Biochemist: The target is baseplate protein W: MTARYLGMNRSDGLTVTDLEHISQSIGDILRTPVGSRVMRRDYGSLLASMIDQPQTPALELQIKVACYMAVLKWEPRVTLSSVTTARSFDGRMTVTLTGQHNDTGQPLSLTIPVS

The starting nanobody, numbered sequentially along its chain, is: QVQLVESGGGLVQAGGSLRLSCAASGNYSRFNRVGWYRQTPGSQRELVATIAGIGNSYAGNTNYVDSVKGRFTISGDNAKNTVYLQMSSLKPEDTAVYYCNLAFFDLERGEIENYWGQGTQVTVSS

Predicted complex (target, then binder):
């Protein structure tokens, strides 16, 4: 809803919105393995070790919890209402997050590729 | 089951201060979010402030809606399983019923669950 730009990610000089920044932030959180950053070893998520395993209902639950915990810890601008996962036939996974943007109260829905 | 008890509301003159409390009990995840919401008659509840976690082991990141930034402070006391909303420089526009919300991922249901308190009235007179 609310647009804000940083100017630094514009290929044509256009503004990057707050939602685009939040989407990039959450994508980075979910794709960064915990322990992989030298300066911030607790940053990231546990998803990398989970997404290579055979899909079961238990694994799906674990993936949802890992997403919830990582976003809760590292992205305070978002309050989540739901986490769903989808996997294509080629094994690629996406996560769909719904909730609200905390600064404005506006609803949001983000689809984040994680594999 | 989770129970939330709000307290600390009341009548205050404009420019005054109040501190709301939300005490949580029951079985909930240490990885939770607590929010304060407010509602006036005929309107939907609106977010006021959030803090990551009661009684959890990670940093309590906070966020505020623009209309209360600089005036309201959300904080927690892990030993008491209680979240506070310190309200300063109160305006008549802050008059509302204030509700505490606790949200967490419920492993048994596989979903994010929300629990609400009963609400506490805050009235700011001019």
């Amino acid at each position: 809803m609310t647009a804000r730009y940083l100017g630094m990610n514009r290929s044509d000089g256009l503004t990057v919105t707050d939602l685009e920044h939040i989407s990039q932030s959450i994508g980075d959180i979910l794709r960064t393995p915990v322990g992989s950053r030298v300066m911030r070893r607790d940053y990231g998520s546990l998803l990398a070790s989970m997404i290579d395993q055979p899909q079961t209902p238990a694994l799906e639950l674990q993936i949802k919890v890992a997403c919830y915990m990582a976003v809760l810890k590292w992205e305070p601008r978002v309050t989540l209402s739901s986490v769903t996962t989808a996997r294509s036939f080629d094994g690629r996974m996406t996560v769909t997050l719904t909730g609200q943007h905390n600064d404005t109260g506006q609803p949001l829905s983000l689809t984040i590729p994680v594999s | 089951q989770v129970q939330l008890v709000e307290s600390g509301g009341g009548l205050v003159q404009a420019g005054g201060s109040l501190r709301l409390s939300c005490a949580a009990s029951g079985n909930y995840s240490r990885f939770n979010r607590v929010g304060w919401y407010r509602q006036t008659p005929g309107s939907q509840r609106e977010l006021v402030a959030t803090i990551a976690g009661i009684g959890n082991s990670y940093a309590g990141n906070t966020n505020y809606v623009d209309s209360v930034k600089g005036r309201f402070t959300i904080s927690g006391d892990n030993a008491k399983n209680t979240v506070y909303l310190q309200m300063s420089s109160l305006k008549p526009e802050d008059t509302a019923v204030y509700y505490c919300n606790l949200a967490f991922f419920d492993l048994e249901r596989g979903e994010i669950e929300n629990y609400w308190g009963q609400g506490t009235q805050v009235t700011v007179s001019s």

Structural biologist: The structures and binding effects, however plausible, are all computed rather than measured.

Biochemist: The nanobody's Phe31, in CDR1, rests on target Met69, and its Ile112, in CDR3, on target Tyr68, Leu80, Ser81 and Ser82. Is binding preserved with Phe31Tyr and Ile112Val?

Structural biologist: No, predicted binding is greatly reduced, so the starting design stays. No reliable pose emerges to show whether the added hydroxyl or the shortened side chain is responsible.

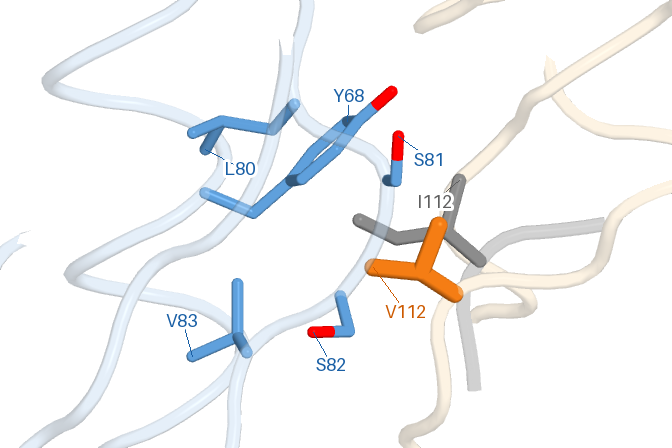
Ile112Val, with the old side chain gray, the new one orange, and target Tyr68 and Leu80 to Val83 blue. Throughout, dashed lines are the polar contacts of just the one model drawn; a bond that most other predictions lack is treated as absent in the text.

Biochemist: In CDR2, Thr50 grazes target Asn102 and Tyr58 grazes Leu72. In CDR3, Phe105 lies against the target's helical Leu61, Lys64, Val65 and Tyr68. Is binding worse or better with Thr50Ile, Tyr58Lys, Phe105Tyr and Ile112Thr?

Structural biologist: Far worse in the prediction, and none is kept. The pose is uncertain, so I can only suspect that making hydrophobic CDR3 contacts more polar hurts.

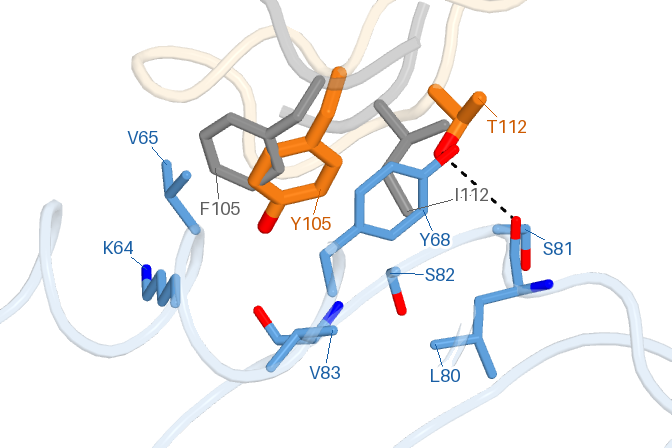
Phe105Tyr and Ile112Thr beside target Lys64, Val65, Tyr68 and Leu80 to Val83.

Biochemist: Ala103, in CDR3, hydrogen-bonds through its backbone to target Tyr68. Does Ala103Asn, together with Tyr58Trp, cost us anything?

Structural biologist: No, it gains predicted binding and becomes the best design so far. Asn103 keeps the backbone bond, adds hydrogen bonds to target Tyr68 and the Leu80 backbone, and packs against Thr79. Trp58 makes no steady contact. The amide bridging helix and strand is the likelier cause, though the mutations come together.

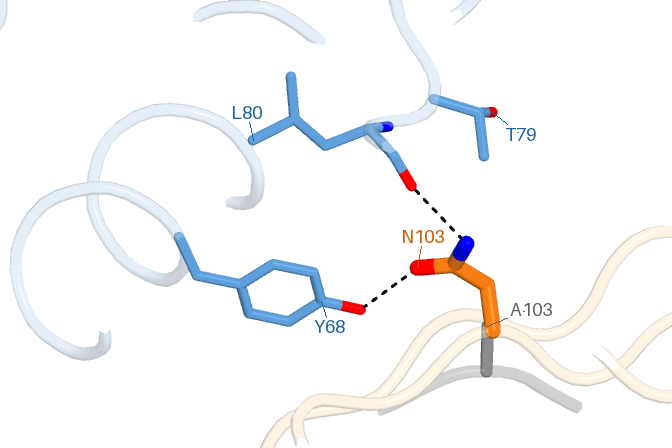
Ala103Asn with target Tyr68, Thr79 and Leu80.

Biochemist: Ile54, in CDR2, sits against target Leu72 and Lys73. Would you call Ile54Leu a stronger or weaker binder?

Structural biologist: Stronger, as modelled, and it carries forward. Leucine touches the same residues, so the contacts don't explain the gain; its different branching may fit the helix better.

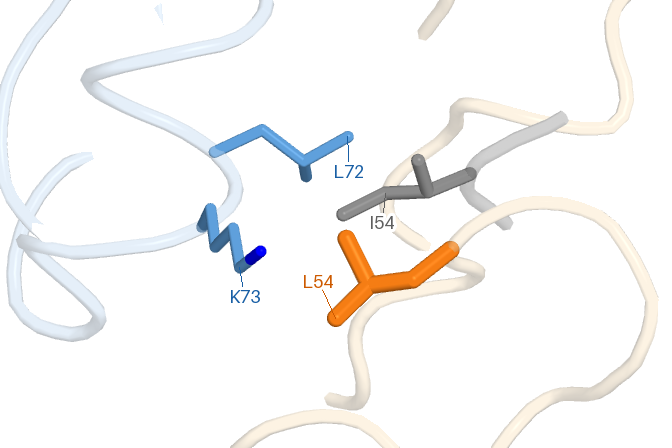
Ile54Leu against target Leu72 and Lys73.

Biochemist: Gly53, in CDR2, brushes target Leu72, while Leu107, in CDR3, brushes Leu61 and Val65. Is binding preserved with Gly53Arg and Leu107Thr?

Structural biologist: Yes, predicted binding is essentially preserved, though neither is adopted. Both contacts stay marginal, which may explain the tolerance despite some rearrangement around CDR1.

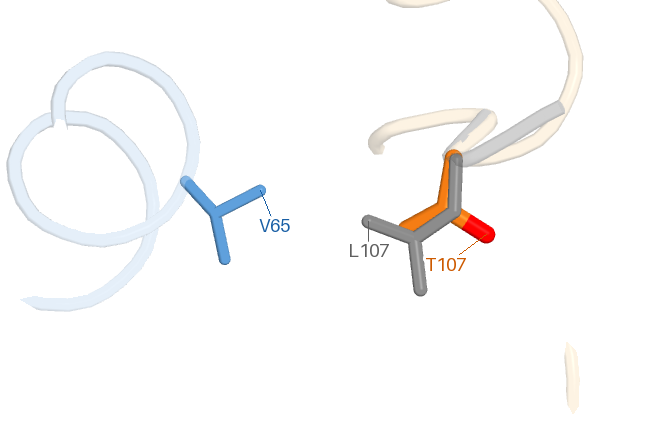
Leu107Thr near target Val65.

Biochemist: Our Ile112 spans target Tyr68 and the strand from Leu80 to Ser82. Is binding worse or better with Ile112Ser alone?

Structural biologist: It's predicted to be far worse, so isoleucine stays. Serine hydrogen-bonds to the target's Leu80 backbone but gives up the packing. That bond apparently cannot replace a well-fitted hydrophobic side chain.

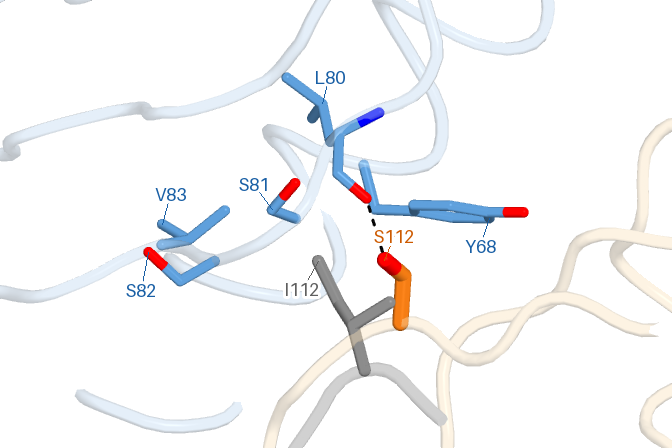
Ile112Ser with target Tyr68 and Leu80 to Val83.

Biochemist: Our Asn103 bonds to target Tyr68 and Leu80. Does Asn103Phe cost us anything?

Structural biologist: Yes, much of the predicted binding, so asparagine remains. The ring packs against target Tyr68 and Thr79, but this position's hydrogen bonds disappear. The site seems to need a polar partner more than bulk.

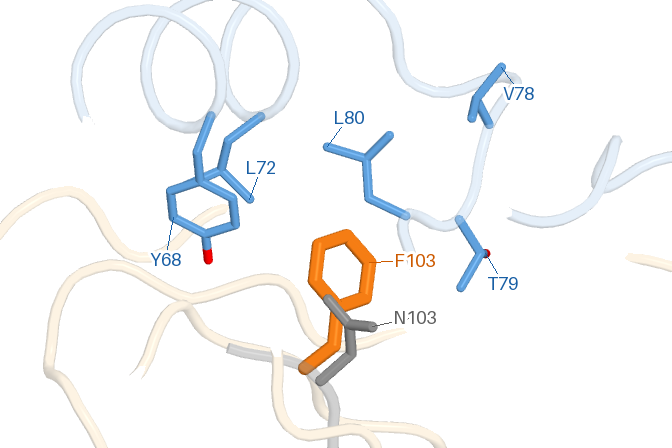
Asn103Phe among target Tyr68, Leu72 and Val78 to Leu80.

Biochemist: Our Gly53 only skims target Leu72. With Gly53Arg by itself, is the binder stronger or weaker?

Structural biologist: Neither; it's computed to be comparable, and the best design so far stands. Arginine also just skims Leu72, suggesting that its long side chain finds little to grip.

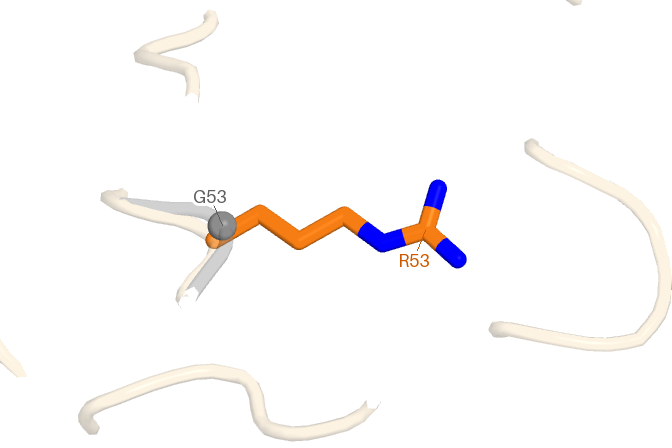
Gly53Arg, with no target residue close enough to draw.

Biochemist: Val34, in CDR1, has no steady target contact. Is binding preserved in the Val34Thr variant?

Structural biologist: Yes, essentially preserved in the prediction, and valine stays. Threonine is similar in shape and also makes no lasting contact, which probably explains the indifference.

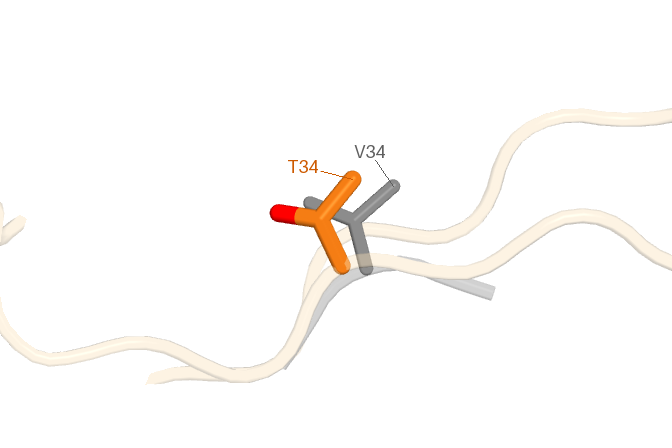
Val34Thr, with no target residue near enough to show.

Biochemist: Arg33, in CDR1, hydrogen-bonds to target Thr79 and the backbones of Leu72 and Val78. Is binding worse or better with Arg33Tyr, plus Asn103Pro at the bridging position and Thr50Gly and Leu107Tyr at light contacts?

Structural biologist: Far worse by prediction, and all are dropped. There is no dependable pose. Tyrosine cannot mimic arginine's bonding, and proline lacks both the amide side chain and a backbone NH, but no single mutation can be blamed.

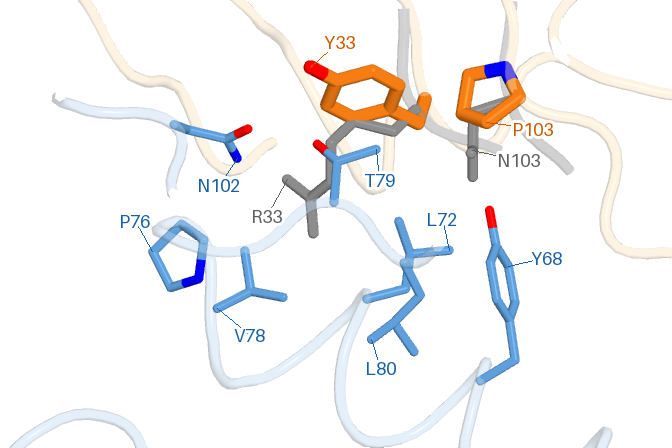
Arg33Tyr and Asn103Pro laid onto the earlier design's pose, near target Tyr68, Leu72 and Val78 to Leu80.

Biochemist: Our Asn32 and Phe104 both graze target Tyr68, with Asn32 also near Leu72. Do Asn32Gly and Phe104Pro, combined with Arg33Gly and Thr50Val, cost us anything?

Structural biologist: Yes, predicted binding falls sharply, and none carries forward. The nanobody can't be placed reliably. Losing Arg33's bonds could contribute, as could glycine and proline altering the loops.

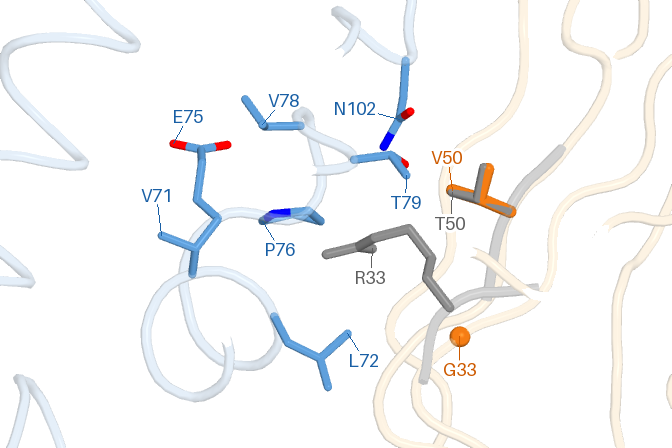
Arg33Gly and Thr50Val laid onto the earlier design's pose, near target Leu72, Pro76, Val78, Thr79 and Asn102.

Biochemist: Leu54Ile restores our original residue beside target Leu72 and Lys73, and Asn103Ser shortens the bridge between Tyr68 and Leu80. Together, a stronger or weaker binder?

Structural biologist: Weaker, as modelled, so neither is kept. Ile54 has no steady contact, Ser103 only brushes target Tyr68, and our Arg33 loses its bonds to the target backbone. Serine may be too short to bridge, though the reversion could also contribute.

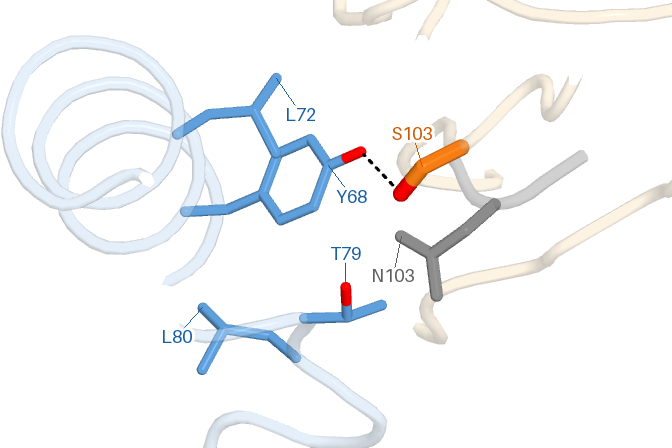
Asn103Ser with target Tyr68, Leu72, Thr79 and Leu80.

Biochemist: Our Phe31 rests on target Met69, and Phe105 and Ile112 both meet Tyr68. Is binding preserved with Phe31Trp, Thr50Ser, Phe105Asn and Ile112Phe?

Structural biologist: No, it's predicted to drop steeply, and the variant is set aside. Without a trustworthy pose, lost aromatic packing at 105 and crowding at 112 are only guesses.

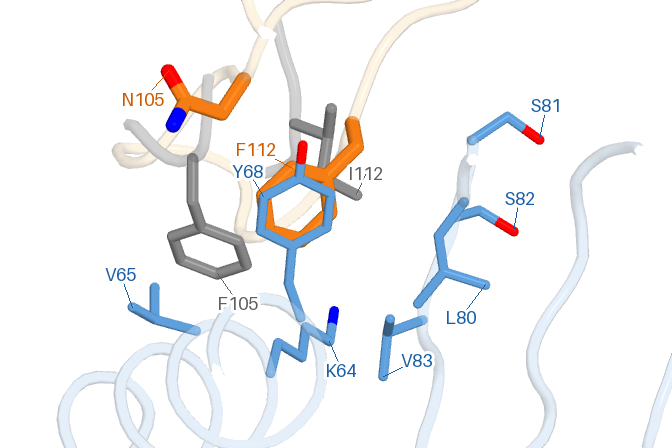
Ile112Phe and Phe105Asn beside target Lys64, Val65, Tyr68 and Leu80 to Val83.

Biochemist: In CDR2, Thr50 skims target Pro76 and Asn102, and Ala52 sits on Leu72. Is binding worse or better with Thr50Lys and Ala52Tyr, plus Phe105Leu and Leu107Tyr along the target helix?

Structural biologist: Far worse in the model, so the best design so far is unchanged. Lys50 bonds to the target's Pro76 backbone, Tyr52 keeps Leu72, and Tyr107 meets Val65. But Leu105 loses target Leu61 and Lys64, the pose shifts, and Arg33 loses its bonds to the target backbone. The new contacts apparently don't compensate.

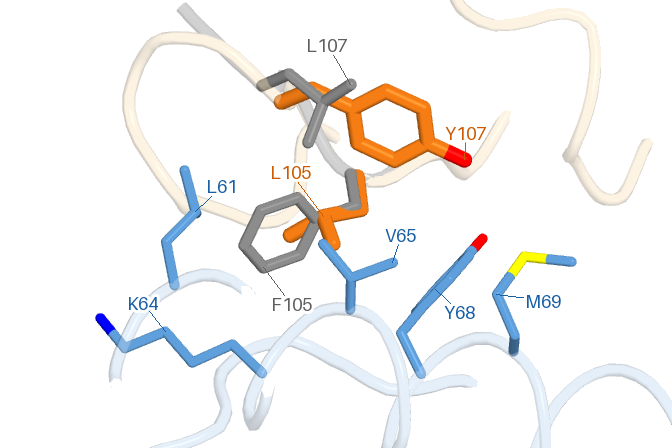
Phe105Leu and Leu107Tyr along target Leu61, Lys64, Val65, Tyr68 and Met69.

Biochemist: Our Arg30 has no steady contact, Phe31 lies on target Met69, and Thr50 and Gly53 touch only lightly. Would Arg30Lys, Phe31Asn, Thr50Arg and Gly53Arg give a stronger or weaker binder?

Structural biologist: Stronger, by prediction, and all four join the best design so far. Arg50 hydrogen-bonds to target Thr79, Gln100 and Asn102. Asn31 still rests on Met69, while Lys30 and Arg53 add no contact. Arginine reaching that polar patch is the likeliest explanation, especially as Gly53Arg alone is neutral, but no variant isolates Thr50Arg.

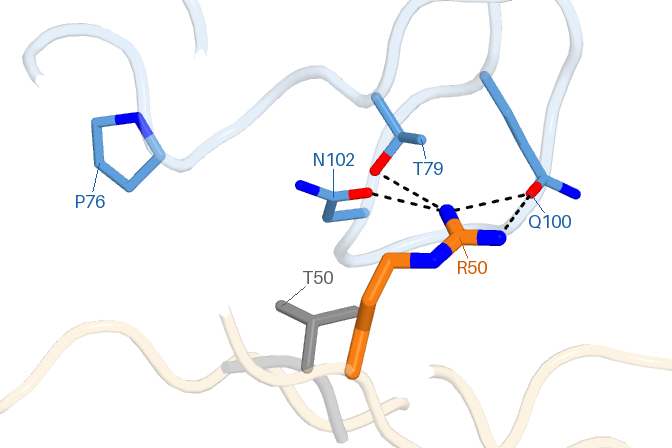
Thr50Arg with target Pro76, Thr79, Gln100 and Asn102.

Biochemist: Our Ile112 still packs against target Tyr68 and Leu80 to Ser82. Does Ile112Tyr cost us anything?

Structural biologist: Yes, a large loss is predicted, so isoleucine stays. Tyrosine keeps those partners, adds target Lys64 and Val83, and bonds to the Lys64 backbone. Elsewhere, our Arg33 loses its bond to target Glu75 and its packing on Thr79, and our framework Tyr37 loses its bond to Gln100. The larger ring may unsettle the wider interface.

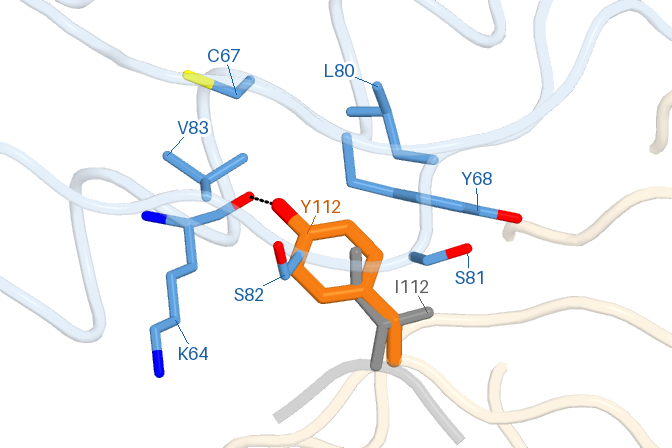
Ile112Tyr among target Lys64, Cys67, Tyr68 and Leu80 to Val83.

Biochemist: Which design is best overall?

Structural biologist: The one carrying Arg30Lys, Phe31Asn, Thr50Arg, Gly53Arg, Ile54Leu, Tyr58Trp and Ala103Asn. It has a confidently modelled interface and is predicted to bind far better than the start: QVQLVESGGGLVQAGGSLRLSCAASGNYSKNNRVGWYRQTPGSQRELVARIARLGNSWAGNTNYVDSVKGRFTISGDNAKNTVYLQMSSLKPEDTAVYYCNLNFFDLERGEIENYWGQGTQVTVSS

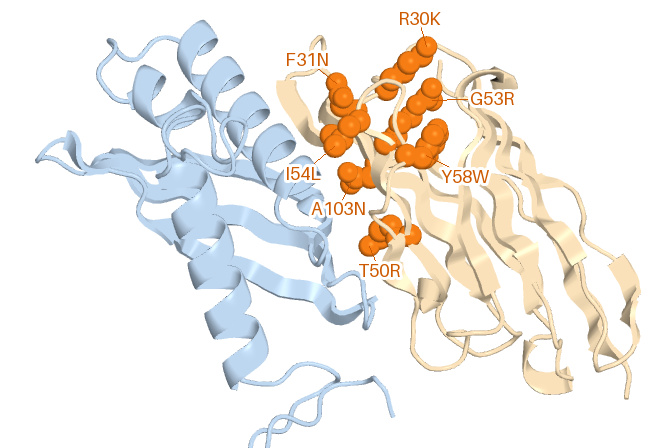
The final complex, with the target pale blue, the nanobody pale orange, and side chains that differ from the start as orange spheres.

Biochemist: What does this target want from a binder?

Structural biologist: The predictions favor fitted hydrophobic packing around a hydrogen-bonded center. For packing, they favor the binder's Phe105 on the target helix from Leu61 to Tyr68, Ile112 between Tyr68 and the strand, and Leu54 on Leu72 and Lys73. For bonding, they favor Asn103 linking target Tyr68 to Leu80, Arg33 reaching Thr79 and nearby backbone, and Arg50 reaching Thr79, Gln100 and Asn102. The case for binder positions 33, 50 and 105 is less direct, since they change only in combinations.

Binder positions 34, 53 and 107 appear to tolerate some polar replacements. The predictions disfavor serine or tyrosine at 112, phenylalanine at 103, and replacing several central contacts at once. Extra contacts at one position seem to help only if the rest of the interface still fits.